# Designing a minibinder for a YgjP-like metallopeptidase domain

The target is a YgjP-like metallopeptidase domain-containing protein from a Bacillota bacterium.

Target sequence: MDVFQIPLILVPEDRKTIQIKLVAGAGEGDCRIKFPAIWLKRKKYLVLMIDKVYWHLLAQYHTAELQSHTAELNRLYFKFNYNDVRYHRQFRRWGSCSSLRNINLSHRLIGSPRQLQDYVILHELAHLQHLNHGKEFWDLVATTGFIPKTIRKEIEIYGRDWQNSYYQWYHQILKSV

Starting binder: EDEEEEEEIEIESGGRRGVFRLRRRRYRDGRVEIVADVREEDAVALLYLLLSDDDESDDVKELFEEFLED

The two are predicted to dock like this:
């Protein structure tokens, strides 16, 4: 699913709430946003709100898929214990693993090529055993068959393309209000 | 026939809370509908939660700071 191609339909109304309705699946989708008409005088506030809620809804839509995907990779490779896995709105890291064994993937990975998701998931699962990026950590990652130097370059290219698409998407919304 | 379920989501960071309701509906053709309803007062709390996230984009943080200054 291309998260930047989902049509956004903005509907100013006489109301006190923002309603964001995402319908997705079967190779299509749209997002309808009903909001107080007075917010047209505060465009930056409106767009910030759309940005925050839109990515949250996408994370909720994909939560079960990520949890199932992580569980399958864990069964295939490591069989480590973890507490939770979710998408998190974060721009500076692709993934993280907390001391409480919570795994977060960047929201930028929603809709990414599967091999990028696989690598980030396995990288964070490996942190359940080795917190540092020492030899033991990289030996564990090597058992997955990924070549870190190669896949990290792919992730960097994807990240630049994602950021450019995000800026275009954000500014398109700002112009349409 | 379509299937429908509802859930309520609470988001908390740095001692602040935002609450909004999600409704999820599954259509027979495989599409999923997710609806978020956010009250205006909860919108401000959610924006504050964004600013408290140290991993937010610098561009987004700048826009928030402009919004918060009257």
């Amino acid at each position: 699913m291309d998260v930047f191609q989902i049509p956004l339909i903005l509907v100013p109304e006489d109301r006190k709430t923002i309603q964001i309705k995402l319908v997705a699946g079967a190779g299509e989708g749209d997002c309808r946003i009903k909001f107080p008409a007075i917010w047209l005088k505060r465009k930056k506030y409106l767009v910030l709100m759309i940005d925050k809620v839109y990515w949250h809804l996408l994370a909720q839509y994909h939560t079960a898929e990520l949890q199932s995907h992580t569980a399958e990779l864990n069964r295939l490779y490591f069989k480590f214990n973890y507490n939770d896995v979710r998408y998190h709105r974060q721009f500076r890291r692709w993934g993280s693993c907390s001391s409480l064994r919570n795994i977060n993937l960047s929201h930028r990975l929603i809709g990414s090529p599967r091999q990028l998701q696989d690598y980030v998931i396995l990288h964070e699962l490996a942190h359940l055993q080795h917190l540092n990026h020492g030899k033991e950590f990289w030996d564990l990652v090597a058992t997955t068959g990924f070549i870190p130097k190669t896949i990290r370059k792919e992730i960097e290219i994807y990240g630049r393309d994602w950021q450019n698409s995000y800026y275009q998407w954000y500014h398109q919304i700002l112009k349409s209000v | 026939e379509d299937e429908e379920e509802e859930e309520e989501i609470e988001i908390e960071s740095g001692g602040r809370r935002g609450v909004f309701r999600l409704r999820r509906r599954r259509y027979r053709d495989g599409r999923v509908e997710i609806v978020a309803d956010v009250r205006e007062e909860d919108a401000v709390a959610l924006l504050y939660l964004l600013l408290s996230d140290d991993d937010e984009s610098d561009d987004v943080k700048e826009l928030f700071e402009e919004f918060l200054e009257d």

Nothing here comes from experiment: all structures and effects on binding are computational predictions.

## 1. What happens when binder lysine 61 changes to glutamine?

The design ranks about the same as the starting binder, which remains the baseline. The change removes a positive charge from the second helix while keeping a polar side chain. Neither version has a reliably predicted position on the target, so there are no contacts to compare.

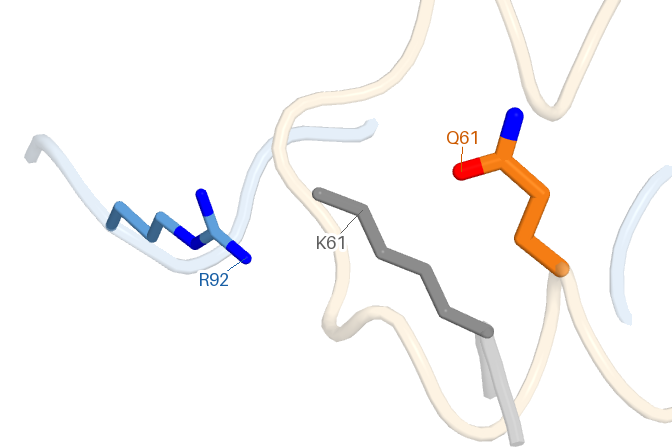
Binder lysine 61 to glutamine is shown with target Arg92, with the old side chain in gray, the new one in orange and target residues in blue. These views use one predicted model apiece and draw its polar contacts as dashes; the discussion ignores those that don't recur across predictions.

## 2. How does the binder fare with glutamate 33 to aspartate, aspartate 54 to phenylalanine and glutamate 56 to leucine?

It ranks worse, and the changes are dropped. They shorten an acidic side chain in the third strand and replace acidic loop residues with hydrophobic ones. With the binding arrangement uncertain both before and after, the decline cannot be traced to any contact or single change.

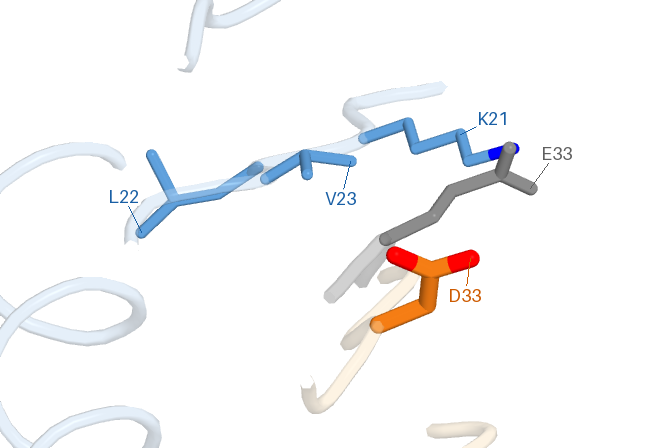
Binder glutamate 33 to aspartate is shown with target Lys21, Leu22 and Val23.

## 3. What comes of glutamate 33 to lysine, aspartate 55 to serine and leucine 63 to phenylalanine?

This combination is computed to be unfavorable, so the baseline stands. It reverses a charge in the binder's third strand, removes one from a loop and adds an aromatic ring to the second helix. The binder still finds no dependable placement, and the separate effects cannot be untangled.

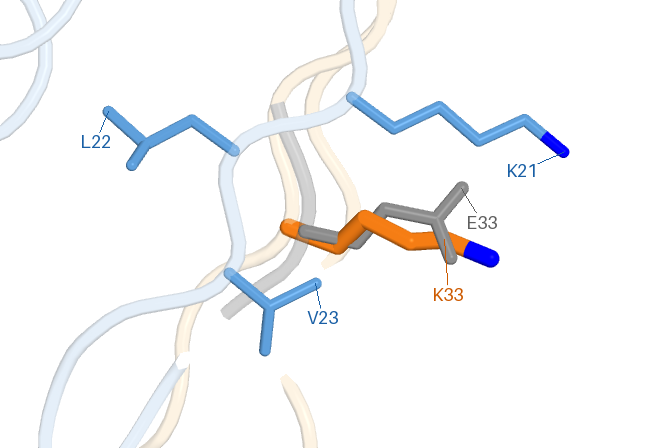
Binder glutamate 33 to lysine is shown with target Lys21, Leu22 and Val23.

## 4. What does glutamate 33 to leucine do on its own?

The design ranks worse and is set aside. No trustworthy contacts are available to explain why. Still, aspartate, lysine and leucine at binder position 33 have all appeared in poorer designs, and this isolated change suggests that glutamate is worth keeping.

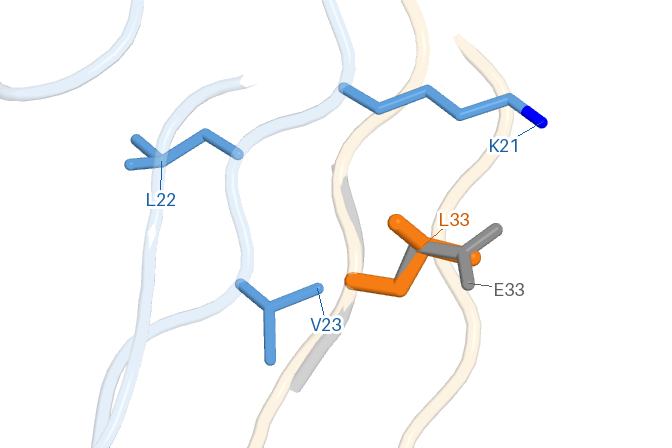
Binder glutamate 33 to leucine is shown with target Lys21, Leu22 and Val23.

## 5. Does valine 35 to isoleucine make a difference?

The change is computed to be roughly neutral, and the baseline keeps Val35. Both side chains are hydrophobic and branch close to the backbone, which suits the binder's third strand. The extra carbon leaves the binder's placement as uncertain as before.

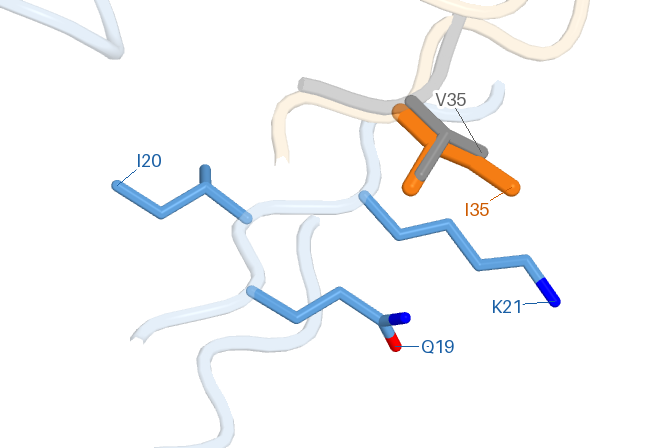
Binder valine 35 to isoleucine is shown with target Gln19, Ile20 and Lys21.

## 6. What follows from isoleucine 34 to phenylalanine, leucine 47 to valine and phenylalanine 64 to tyrosine?

The design ranks better and becomes the baseline, carrying all three changes forward. Where the earlier binder has no credible interface, this one has a defined fit. In the third strand, binder Phe34 hydrogen bonds backbone to backbone with target Leu22 and rests against target Leu57, Gln60 and Tyr61. In the first helix, binder Val47 meets a hydrophobic patch formed by target Tyr45, Leu48 and Met49.

In the second helix, binder Tyr64 lies against target Leu48 and Tyr170 and hydrogen bonds to target Asp51, Arg89 and Tyr166. Tyrosine plausibly suits this mixed surface because it adds a hydroxyl to the ring that phenylalanine already offers. Since the changes arrive together, the credit belongs to the set.

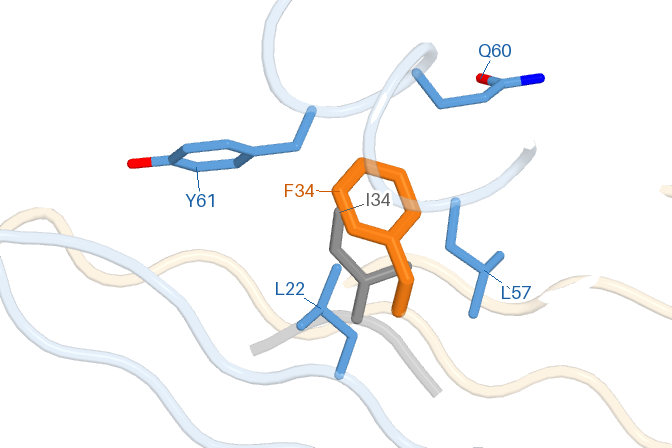
Binder isoleucine 34 to phenylalanine is shown with target Leu22, Leu57, Gln60 and Tyr61.

## 7. How does valine 60 to glutamate affect the design?

It is computed to be unfavorable, and Val60 stays. In the baseline, this residue of the binder's second helix sits against target Phe91. With glutamate, the binder can no longer be placed with confidence. A likely reason is that a charged group prefers water and makes a poor replacement for a compact hydrocarbon beside the ring's nonpolar surface.

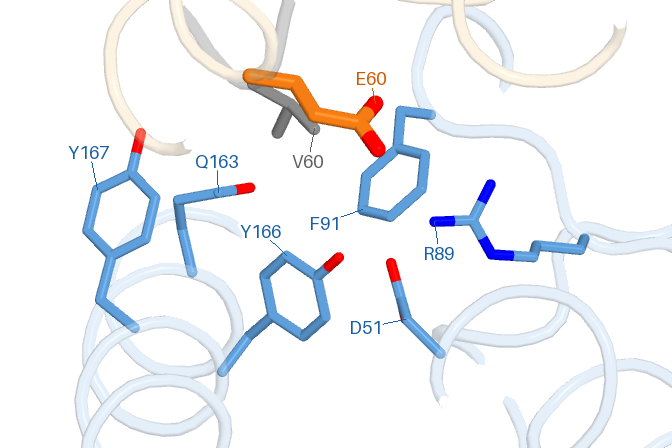
Binder valine 60 to glutamate, laid onto the earlier design's pose, is shown with target residues including Asp51, Arg89 and Phe91.

## 8. Where does aspartate 37 to arginine leave the design?

It ranks better, so Arg37 joins the baseline. In the binder's third strand, Asp37 only grazes target Thr17, Ile18 and Gln19, and Arg37 is similarly faint in its contact with Ile18 and Gln19. These local contacts do not explain the gain.

New packing appears elsewhere: binder Phe20 meets target Val53, binder Leu22 meets target Leu57, and binder Phe34 meets target Leu22. The change may help the binder's sheet settle against the target.

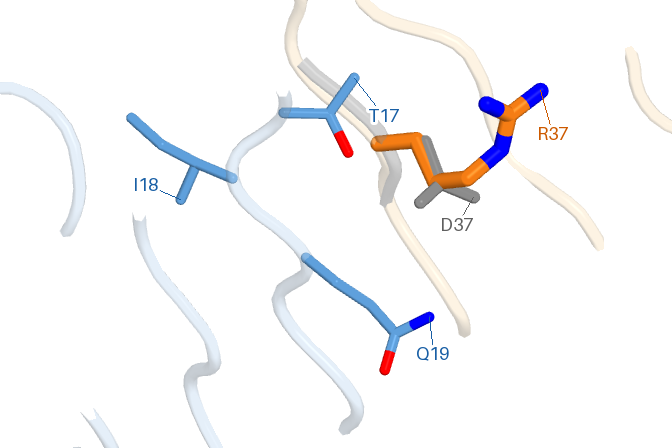
Binder aspartate 37 to arginine is shown with target Thr17, Ile18 and Gln19.

## 9. What is the effect of valine 32 to lysine, leucine 50 to phenylalanine and tyrosine 64 to leucine?

The design ranks far worse, and none of the changes is kept. In the baseline, binder Val32 pairs its backbone with target Ala24 and touches target Tyr61, while binder Leu50 lies against target Leu48 and Lys52. Binder Tyr64 combines packing on target Leu48 and Tyr170 with hydrogen bonds to target Arg89 and Tyr166.

After the changes, no reliable interface remains. Lysine brings charge to a packing site, phenylalanine may crowd its neighbors, and leucine lacks a hydrogen-bonding side chain. Any of these could contribute.

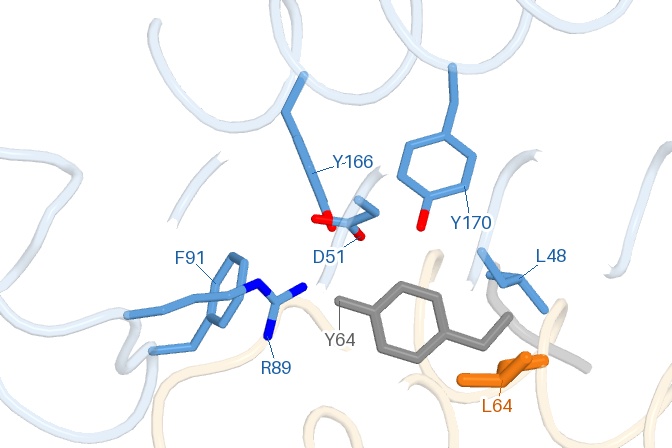
Binder tyrosine 64 to leucine, laid onto the earlier design's pose, is shown with target residues including Leu48, Arg89, Tyr166 and Tyr170.

## 10. What does phenylalanine 67 to tyrosine bring?

This change is computed to be strongly unfavorable and is discarded. Near the end of the binder's second helix, Phe67 nestles against target Lys44, Leu48 and Tyr170. Tyr67 keeps Lys44 and picks up Tyr45, but loses Leu48 and Tyr170.

The losses spread: binder Phe20 parts from target Val53, and binder Phe34 and Leu68 stop packing against target Leu22 and Leu48, respectively. The added hydroxyl may fit poorly in this largely hydrophobic site, displacing the ring and shifting the binder.

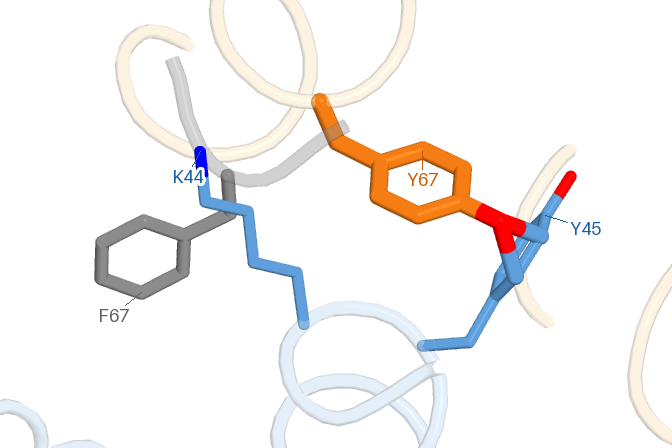
Binder phenylalanine 67 to tyrosine is shown with target Lys44 and Tyr45, with the old binder laid onto the new pose.

## 11. How do alanine 36 to arginine, glutamate 56 to alanine and phenylalanine 67 to leucine play out?

Together they rank far worse, leaving the baseline unchanged. There, binder Ala36 shares a backbone hydrogen bond with target Ile20 and touches target Leu57. Binder Glu56, in a loop, leans on target Phe91, and binder Phe67 contacts target Lys44, Leu48 and Tyr170.

The altered binder has no convincing placement. Arginine may be too large and charged for alanine's space, while the other changes shrink side chains that provide packing. Which matters most is unresolved.

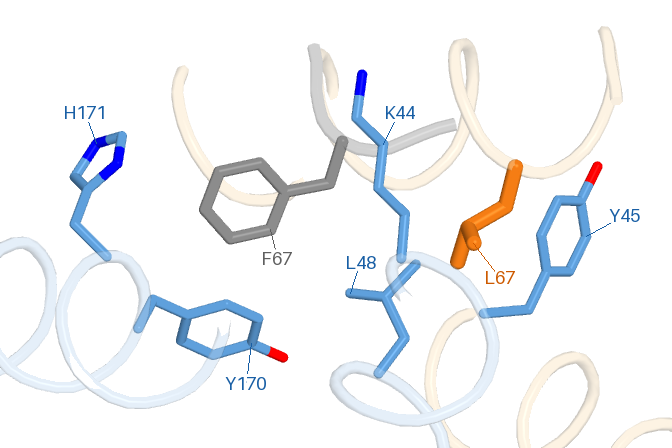
Binder phenylalanine 67 to leucine, laid onto the earlier design's pose, is shown with target residues including Lys44, Leu48 and Tyr170.

## 12. What results from phenylalanine 34 to methionine?

The design ranks far worse, so Phe34 is retained. This binder residue bridges two parts of the target, pairing with and packing against Leu22 in a strand while reaching Leu57, Gln60 and Tyr61 in a helix. With Met34, the predicted placement becomes unreliable.

Methionine is hydrophobic too and can make the same backbone hydrogen bond. The site therefore seems to favor a broad, rigid ring over a slender, flexible chain.

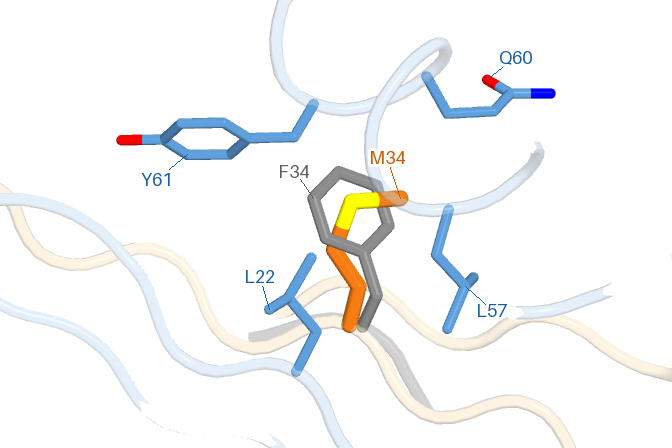
Binder phenylalanine 34 to methionine is shown with target Leu22, Leu57, Gln60 and Tyr61.

## 13. How does leucine 63 to phenylalanine perform by itself?

It ranks far better and is adopted as the baseline. In the binder's second helix, Leu63 contacts target Tyr167, whereas Phe63 reaches both Tyr167 and Tyr170. The larger ring probably covers this aromatic surface more fully. Binder Arg37 also gains packing with target Thr17, and binder Leu68 and Asp70 engage target Lys44 through packing and a backbone hydrogen bond, respectively.

The same change is part of design 3, which ranks worse, but there it has two companions and a baseline with no settled interface. A poor combination can conceal a useful change.

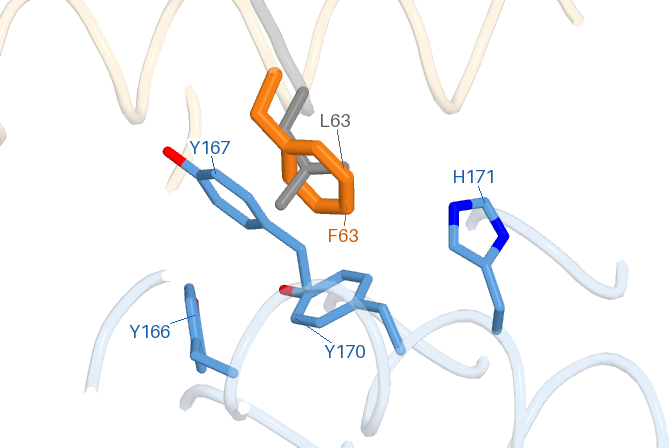
Binder leucine 63 to phenylalanine is shown with target Tyr166, Tyr167, Tyr170 and His171.

## 14. What do phenylalanine 20 to alanine, glutamate 33 to leucine and aspartate 70 to isoleucine do together?

They are computed to be strongly unfavorable and are not carried forward. In the baseline, binder Phe20 in the second strand rests on target Val53 and His56. Binder Glu33 touches target Lys21 and Val23 and forms a salt bridge with Lys21, while the terminal binder Asp70 has a backbone hydrogen bond with target Lys44.

The new design lacks a dependable interface. Alanine removes a packing ring, and leucine cannot form the salt bridge. The latter fits the decline in design 4, although blame here cannot be assigned to one change.

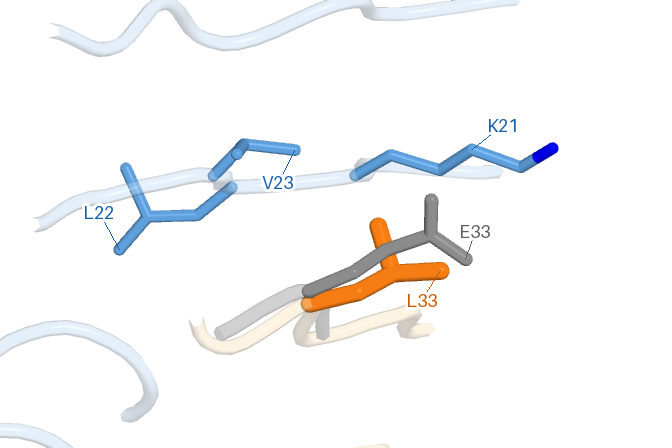
Binder glutamate 33 to leucine is shown with target Lys21, Leu22 and Val23.

## 15. Does isoleucine 9 to valine matter?

The design ranks about the same, and the baseline keeps Ile9. Either residue, in the binder's first strand, lies against target His56. The shorter side chain preserves that contact, suggesting that the extra carbon contributes little.

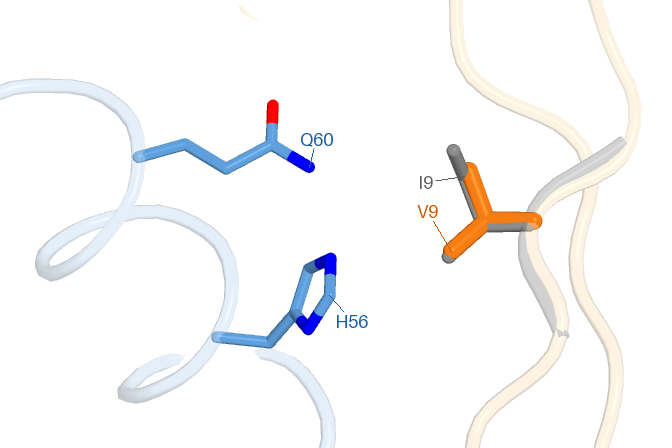
Binder isoleucine 9 to valine is shown with target His56 and Gln60.

## What does this target want from a binder?

Design 13 is the best overall, ranking far better than the start and giving a confidently predicted interface. It carries isoleucine 34 to phenylalanine, aspartate 37 to arginine, leucine 47 to valine, leucine 63 to phenylalanine and phenylalanine 64 to tyrosine.

Final binder: EDEEEEEEIEIESGGRRGVFRLRRRRYRDGRVEFVARVREEDAVALVYLLLSDDDESDDVKEFYEEFLED

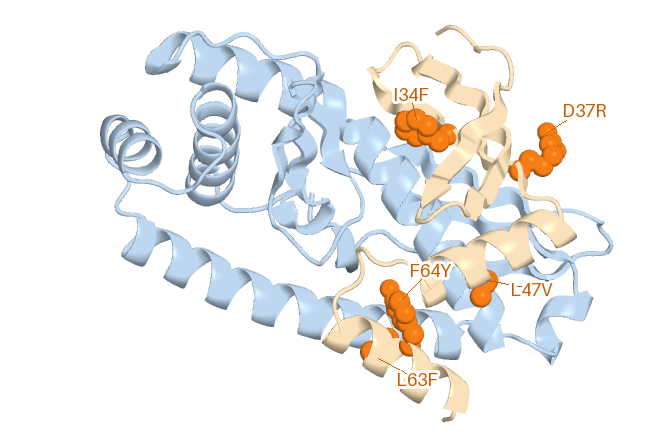
The whole final complex is shown with the target in pale blue, the binder in pale orange and side chains that differ from the start as orange spheres.

The predictions favor a binder strand running along the target's exposed strand edge, with binder Val32, Phe34, Ala36 and Val38 pairing their backbones with target Ala24, Leu22, Ile20 and Ile18. On that binder strand, they favor an aromatic ring at 34, glutamate at 33 opposite target Lys21, and arginine at 37, whose benefit appears indirect.

They also favor hydrophobic coverage of the target's helices. Binder Phe63 covers target Tyr167 and Tyr170, binder Phe67 fits between target Lys44 and Tyr170, and compact binder Val60 meets the loop residue Phe91 of the target. Binder Val47 beside target Met49 and binder Tyr64, hydrogen bonding to target Arg89 and Tyr166, suit their surroundings, though neither is tested alone.

The predictions argue against charge at binder position 60, a hydroxyl on the ring at 67, methionine at 34 and leucine at 33. More tentatively, since the evidence comes from combined changes, they favor keeping binder Ala36 small, Val32 uncharged and Phe20 large.